The starting design is a nanobody modelled against a mostly helical IS5 family transposase from Halobacteria, possibly a single domain of that protein. All that is said here about structure and binding comes from computed predictions, with nothing measured.

Target sequence: MASLRRLAWMCRNLAKQHVDDPDVPAAPDGADGYAQWTQIALILFRVELEKSLRETEDYLNEMPGVLAVFDLDEAPHYSSFCRWENEYRMRELRRLLRA

Starting nanobody: QVQLQESGGGLVQAGGSLRLSCAASGNTSSINAYGWYRQAPGKEREFVAGISSRNTSYADSVKGRFTISRDNAKNTVYLQMNSLKPEDTAVYYCAALLLLEFRIYWGQGTQVTVSS

Co-folded model of the target and the binder:
Amino acid sequence: MASLRRLAWMCRNLAKQHVDDPDVPAAPDGADGYAQWTQIALILFRVELEKSLRETEDYLNEMPGVLAVFDLDEAPHYSSFCRWENEYRMRELRRLLRA
Amino acid sequence: QVQLQESGGGLVQAGGSLRLSCAASGNTSSINAYGWYRQAPGKEREFVAGISSRNTSYADSVKGRFTISRDNAKNTVYLQMNSLKPEDTAVYYCAALLLLEFRIYWGQGTQVTVSS
């Protein structure tokens, strides 16, 4: 059962619902130029897998079929996940406080 | 901490229509997006439709027949299903994305059966 690809598709679809520009290419500027939907999808993927940042990078690089779901040729560096998760958590806290 | 409750499933003849509802409770202000997914016996769960404040999208197999919408005052998301086919028979699940938690919450599902 190809459960990892299915999880990746779920994360991609939900992430794209959240952003203004869901059709922007996943990595238009390379390494740290990832689209918002891609960042969110990858964060969701990591959290649902319950894997560390480094384990998630390793998993993605070992599974080209899963990377392809995110429109990627290689996994982002694990430090990008750490930065993105902190940024999105803070954005969500600010959004909820303003509401 | 979000709870999702689907309703509106049932038996309908091919060509008919059905409207599913997904009522959200708990920390509903934190919900960023909703999705409808479905799972037929012996098959994998698949995306049907999604909605947020910004976008809607549909699986190719349901475009033109299904419409997702939301009522923010009632914290409820709907799936209007028209021109139903036997292939649409499945348990339909509501999902909610919460980015503050980086979590996806699921409902219990509602059965839709389309007879030929």

Residues are numbered sequentially along each chain, not by an antibody scheme. The binder's CDR3 lays Leu97, Leu99, Leu100, Phe102 and Ile104 against the target's helices. CDR2 makes mainly polar contacts with target residues Gln17 to Asp20, where a helix runs into a loop. Asn32 of CDR1 meets the target's His18 and Glu92, while the framework covers its Arg6, Met10 and Asn13. Each variant makes one replacement in the binder and is compared with the running best, initially this design.

The first variant is R54V, in CDR2. Arg54 forms a salt bridge with the target's Asp20, lies against Val19 and hydrogen-bonds to the His18 backbone. Predicted binding is about unchanged, and arginine stays. Valine only grazes this stretch, which suggests that the salt bridge is dispensable here.

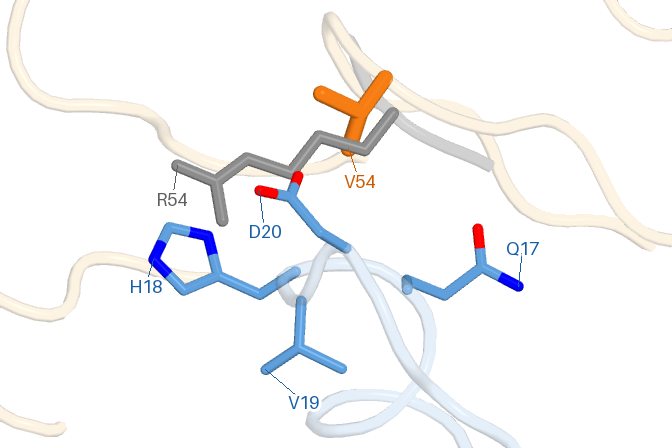
R54V beside target Gln17 to Asp20, with the old side chain gray, the new one orange and target residues blue. Dashes in these pictures mark polar contacts in a single prediction; the text goes by what most predictions agree on, which may be fewer bonds.

G35Y adds a ring in CDR1, where glycine hardly reaches the target's Leu14. The prediction stays level, so glycine remains. Tyrosine contacts Leu14 and Gln17 and hydrogen-bonds to the Leu14 backbone. However, binder residues Ser52, Arg54 and Leu97 each give up an interaction, so gains and losses may cancel.

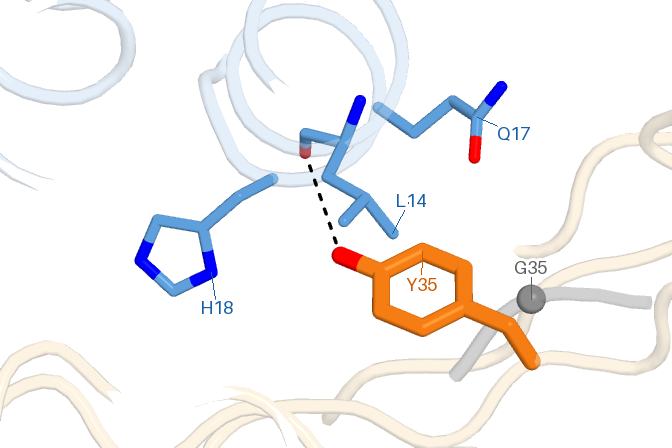
G35Y with target Leu14, Gln17 and His18.

G35W puts tryptophan at the same glycine near the target's Leu14. This is predicted to weaken binding and is dropped. No reliable placement emerges for the complex; perhaps a space that admits tyrosine cannot take the wider double ring.

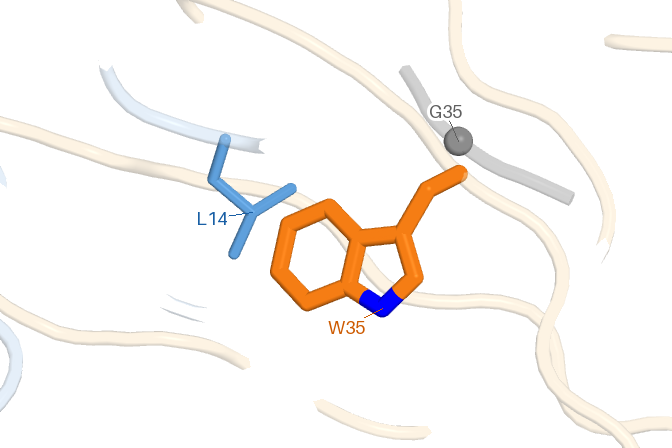
G35W with target Leu14.

In CDR3, L100Y replaces a leucine resting on the target's Glu92 and Leu93. Predicted binding holds steady, and leucine is retained. Tyrosine also reaches Arg89 and Leu96, so there seems to be room here, although covering more surface brings no evident benefit.

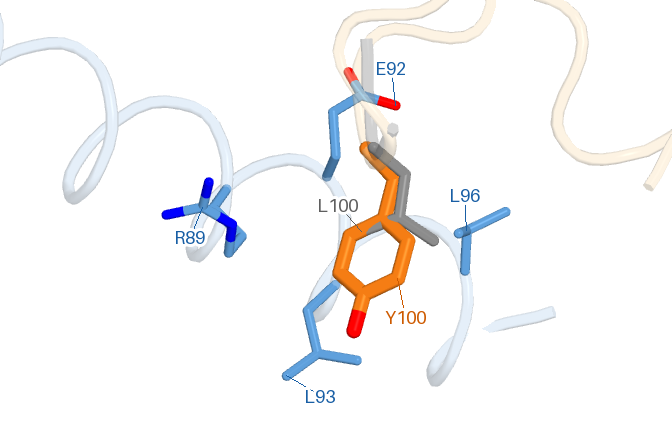
L100Y with target Arg89, Glu92, Leu93 and Leu96.

Next door, L99Y changes a leucine lodged among the target's His18, Ile40 and Glu92. The replacement is predicted to weaken binding sharply and is discarded. The binder has no dependable pose, plausibly because a long, rigid ring cannot fit where several parts of the target converge.

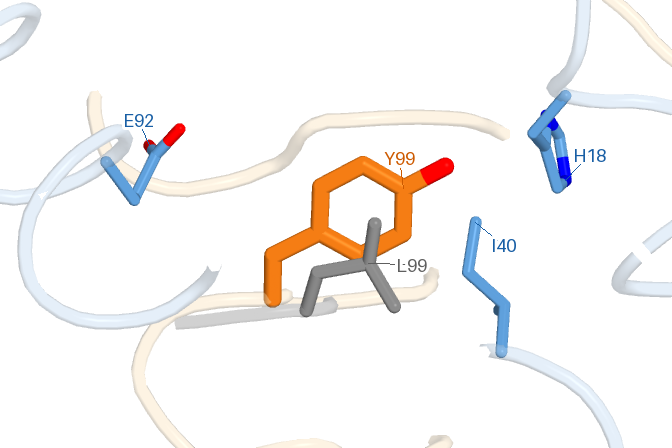
L99Y with target His18, Ile40 and Glu92.

S52F alters a CDR2 serine that touches the target's Gln17 and hydrogen-bonds to its backbone. Binding is predicted to weaken, so serine stays. The modelled arrangement is uncertain, but phenylalanine has no hydroxyl for that bond and may be too bulky so near the target's main chain.

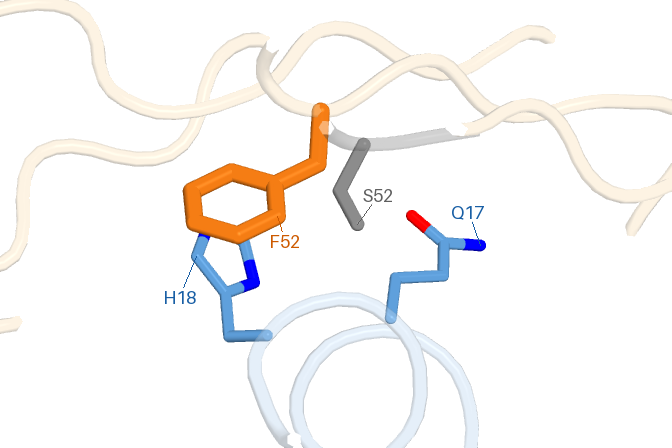
S52F with target Gln17 and His18.

N55R lengthens a CDR2 residue that hydrogen-bonds to the backbone of the target's Val19. It is predicted to strengthen binding, and this variant becomes the running best. Arginine bonds to the backbone of Lys16, Gln17, Val19 and Asp20 and leans on Pro22. Backbone carbonyls at the end of a helix often lack partners, so a long, positively charged hydrogen-bond donor probably suits this spot.

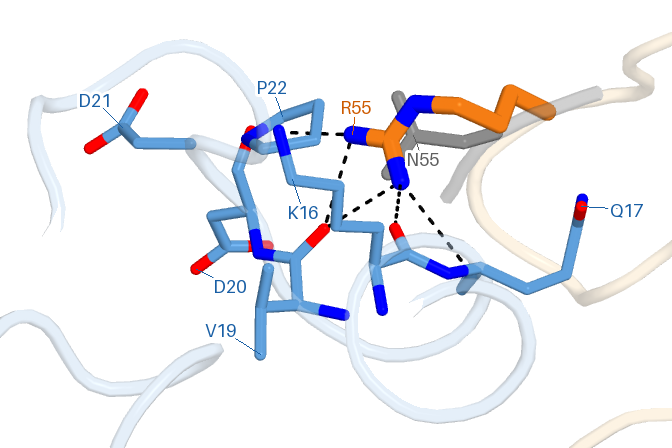
N55R with target Lys16, Gln17, Val19, Asp20 and Pro22.

With Arg55 in place, L97I rearranges a CDR3 side chain that sits against the target's Leu14 and Leu44. The change is predicted to weaken binding greatly and is set aside. No trustworthy pose results. Isoleucine is as large and hydrophobic as leucine but branches closer to the backbone, so shape is the likely problem.

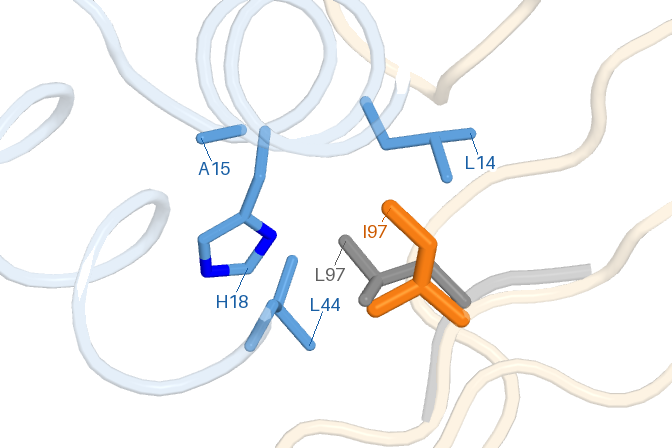
L97I with target Leu14, Ala15, His18 and Leu44.

L100I makes the same swap at the leucine touching the target's Glu92 and Leu93. Here it is predicted to strengthen binding, and Ile100 joins the running best. Isoleucine keeps both contacts and adds Leu96. Tyrosine reached Leu96 without benefit, so the gain may come from how the compact, branched side chain fits.

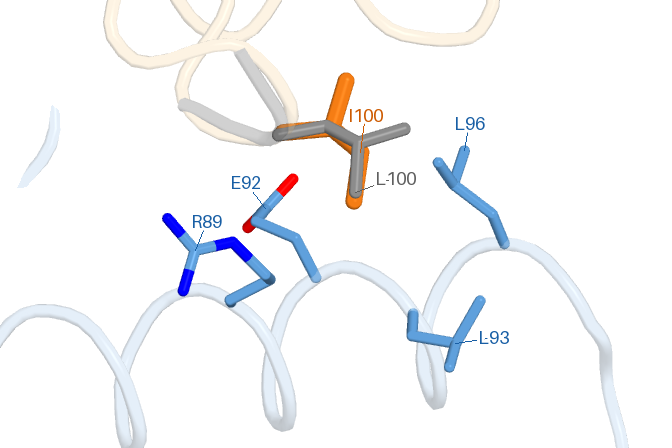
L100I with target Arg89, Glu92, Leu93 and Leu96.

I51W enlarges a CDR2 residue that, in the running best, only brushes the target's Gln17. Binding is predicted to strengthen, and Trp51 is carried forward with Arg55 and Ile100. Tryptophan makes equally little contact, so the interface does not explain the gain. An effect on the binder's own loop is one possibility.

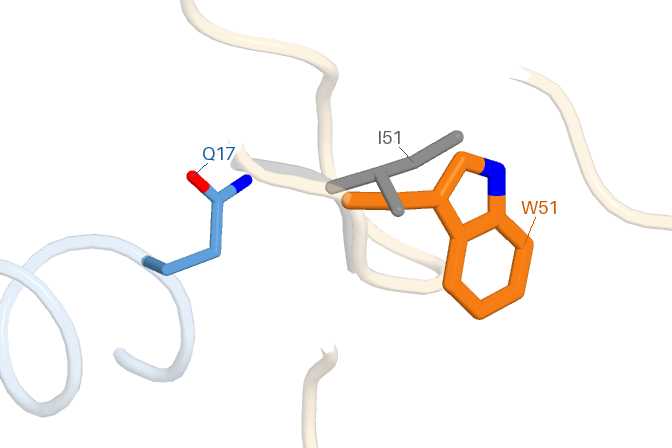
I51W with target Gln17.

W51H then exchanges that tryptophan, still at the fringe of the target's Gln17, for a smaller, more polar ring. This is predicted to weaken binding, so tryptophan remains. Histidine also scarcely meets Gln17, while the binder's Arg45 and Gly50 actually gain contacts. Again, the contacts do not account for the result.

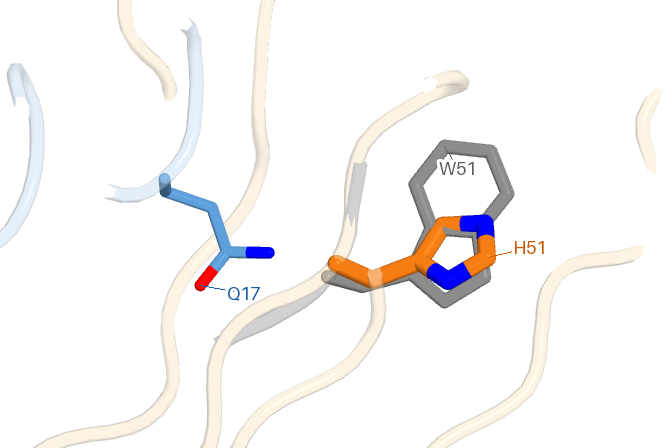
W51H with target Gln17.

L97M offers an unbranched side chain in place of the leucine on the target's Leu14 and Leu44. Predicted binding is much the same, and leucine is kept. Methionine holds both contacts and adds His18. Its flexibility probably lets it follow a shape that isoleucine cannot.

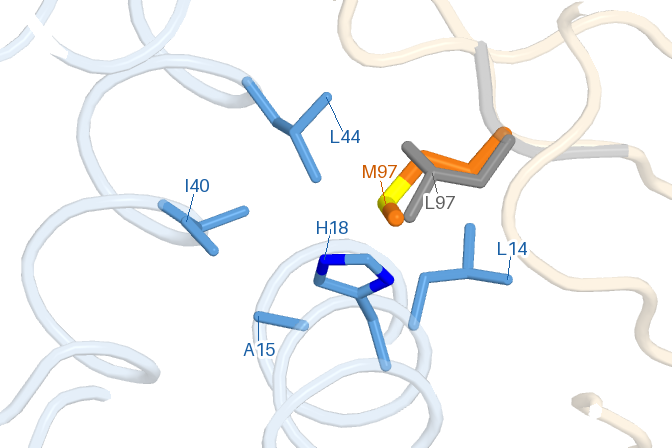
L97M with target Leu14, His18, Ile40 and Leu44.

S52F is now tested on the updated running best, where serine still touches the target's Gln17 and bonds to its backbone. This time it is predicted to weaken binding severely, and it is again dropped. The pose is once more unresolved. The same direction in both backgrounds suggests a need for something small and polar.

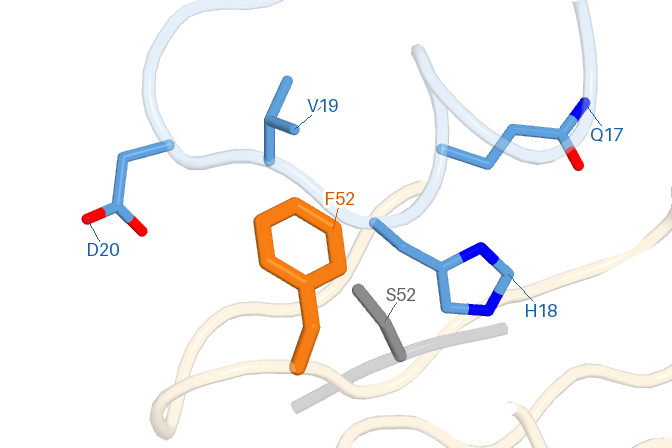
S52F with target Gln17, His18, Val19 and Asp20.

In CDR1, S29F replaces a serine that skims the target's Arg95 and Leu96. Predicted binding hardly moves, so serine stays. The new hydrogen bond to Arg95 comes from the binder's backbone, and the ring itself appears to find little to hold.

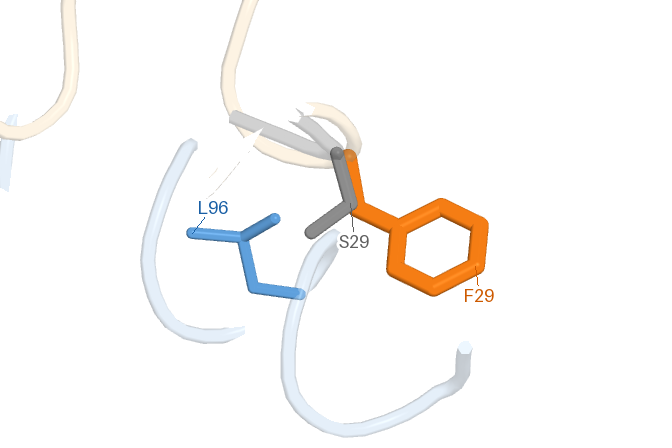
S29F with target Leu96.

R54Y revisits the arginine that pairs with the target's Asp20, bonds to the His18 backbone and lies along His18 and Val19. Tyrosine is predicted to weaken binding and is not adopted. It touches the same residues but loses both polar interactions. Valine lost them too without penalty, so either the ring fits poorly or they matter more in this later design.

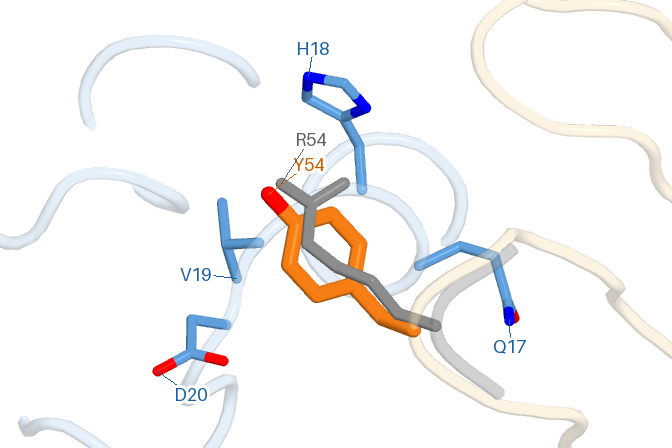
R54Y with target Gln17, His18, Val19 and Asp20.

S29I tries a branched hydrophobic residue at the serine bordering the target's Arg95 and Leu96. Binding is predicted to be essentially unaffected, and the running best stands. Isoleucine passes lightly by those residues and Ala99, as would be expected at the rim of an interface.

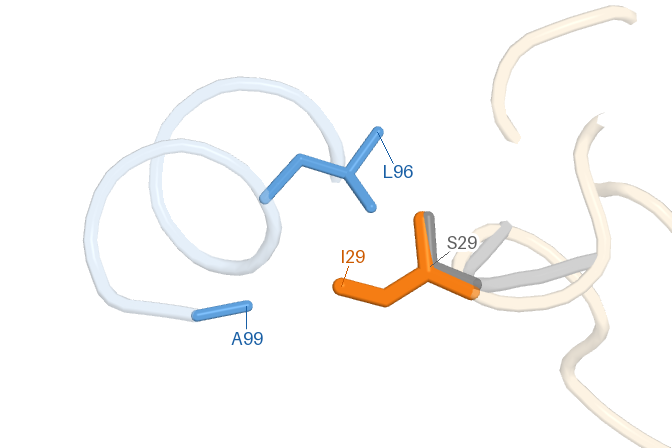
S29I with target Leu96 and Ala99.

L97W places tryptophan where leucine meets the target's Leu14 and Leu44. It is predicted to weaken binding drastically and is discarded. The complex has no convincing arrangement. Taken with isoleucine and methionine, this suggests a snug site that tolerates neither extra bulk nor branching near the backbone.

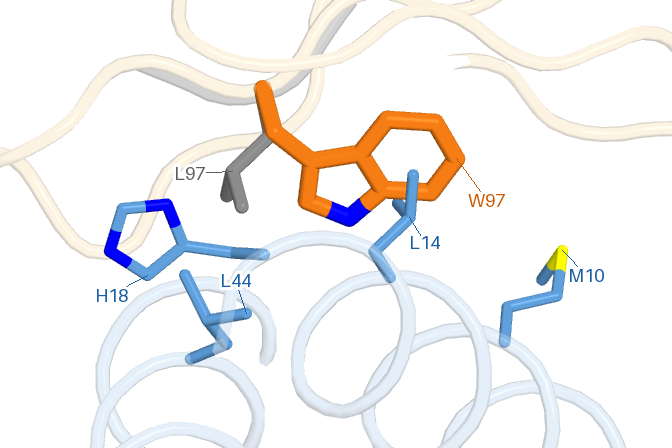
L97W laid onto the earlier design's pose, with target Met10, Leu14, His18 and Leu44.

The best design overall carries I51W, N55R and L100I. It is predicted to bind far more strongly than the start, and its interface is modelled with confidence.

Final nanobody: QVQLQESGGGLVQAGGSLRLSCAASGNTSSINAYGWYRQAPGKEREFVAGWSSRRTSYADSVKGRFTISRDNAKNTVYLQMNSLKPEDTAVYYCAALLLIEFRIYWGQGTQVTVSS

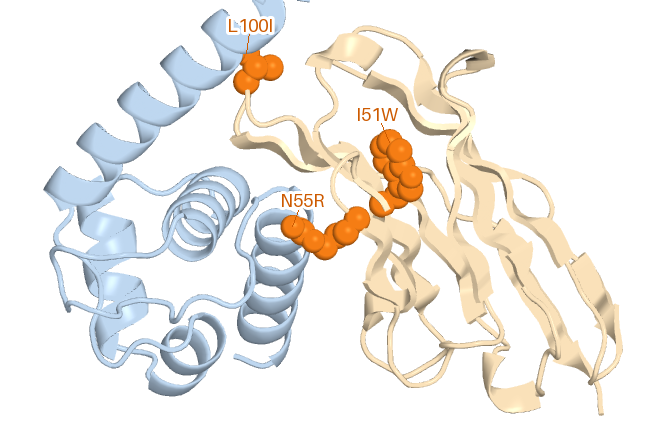
The whole final complex, with the target pale blue, the binder pale orange and side chains that differ from the start as orange spheres.

Against this target, the predictions favor a closely fitted hydrophobic CDR3. Binder position 97 suits leucine or methionine against the target's Leu14 and Leu44, position 99 suits leucine beside its His18 and Ile40, and position 100 suits isoleucine against its Leu93 and Leu96. The binder's Phe102, Ile104 and framework contacts complete this surface, though they were never varied.

Along the target's Lys16 to Asp20, the predictions favor hydrogen bonds to the backbone, from a small serine at binder position 52 and a long arginine at 55. Arginine is a sound choice at 54, and tryptophan is preferred at 51 for reasons the contacts leave open. Hydrophobic residues at 29 add little. The replacements they disfavor are tryptophan at 35 or 97, isoleucine at 97, tyrosine at 54 or 99, phenylalanine at 52 and histidine in place of Trp51.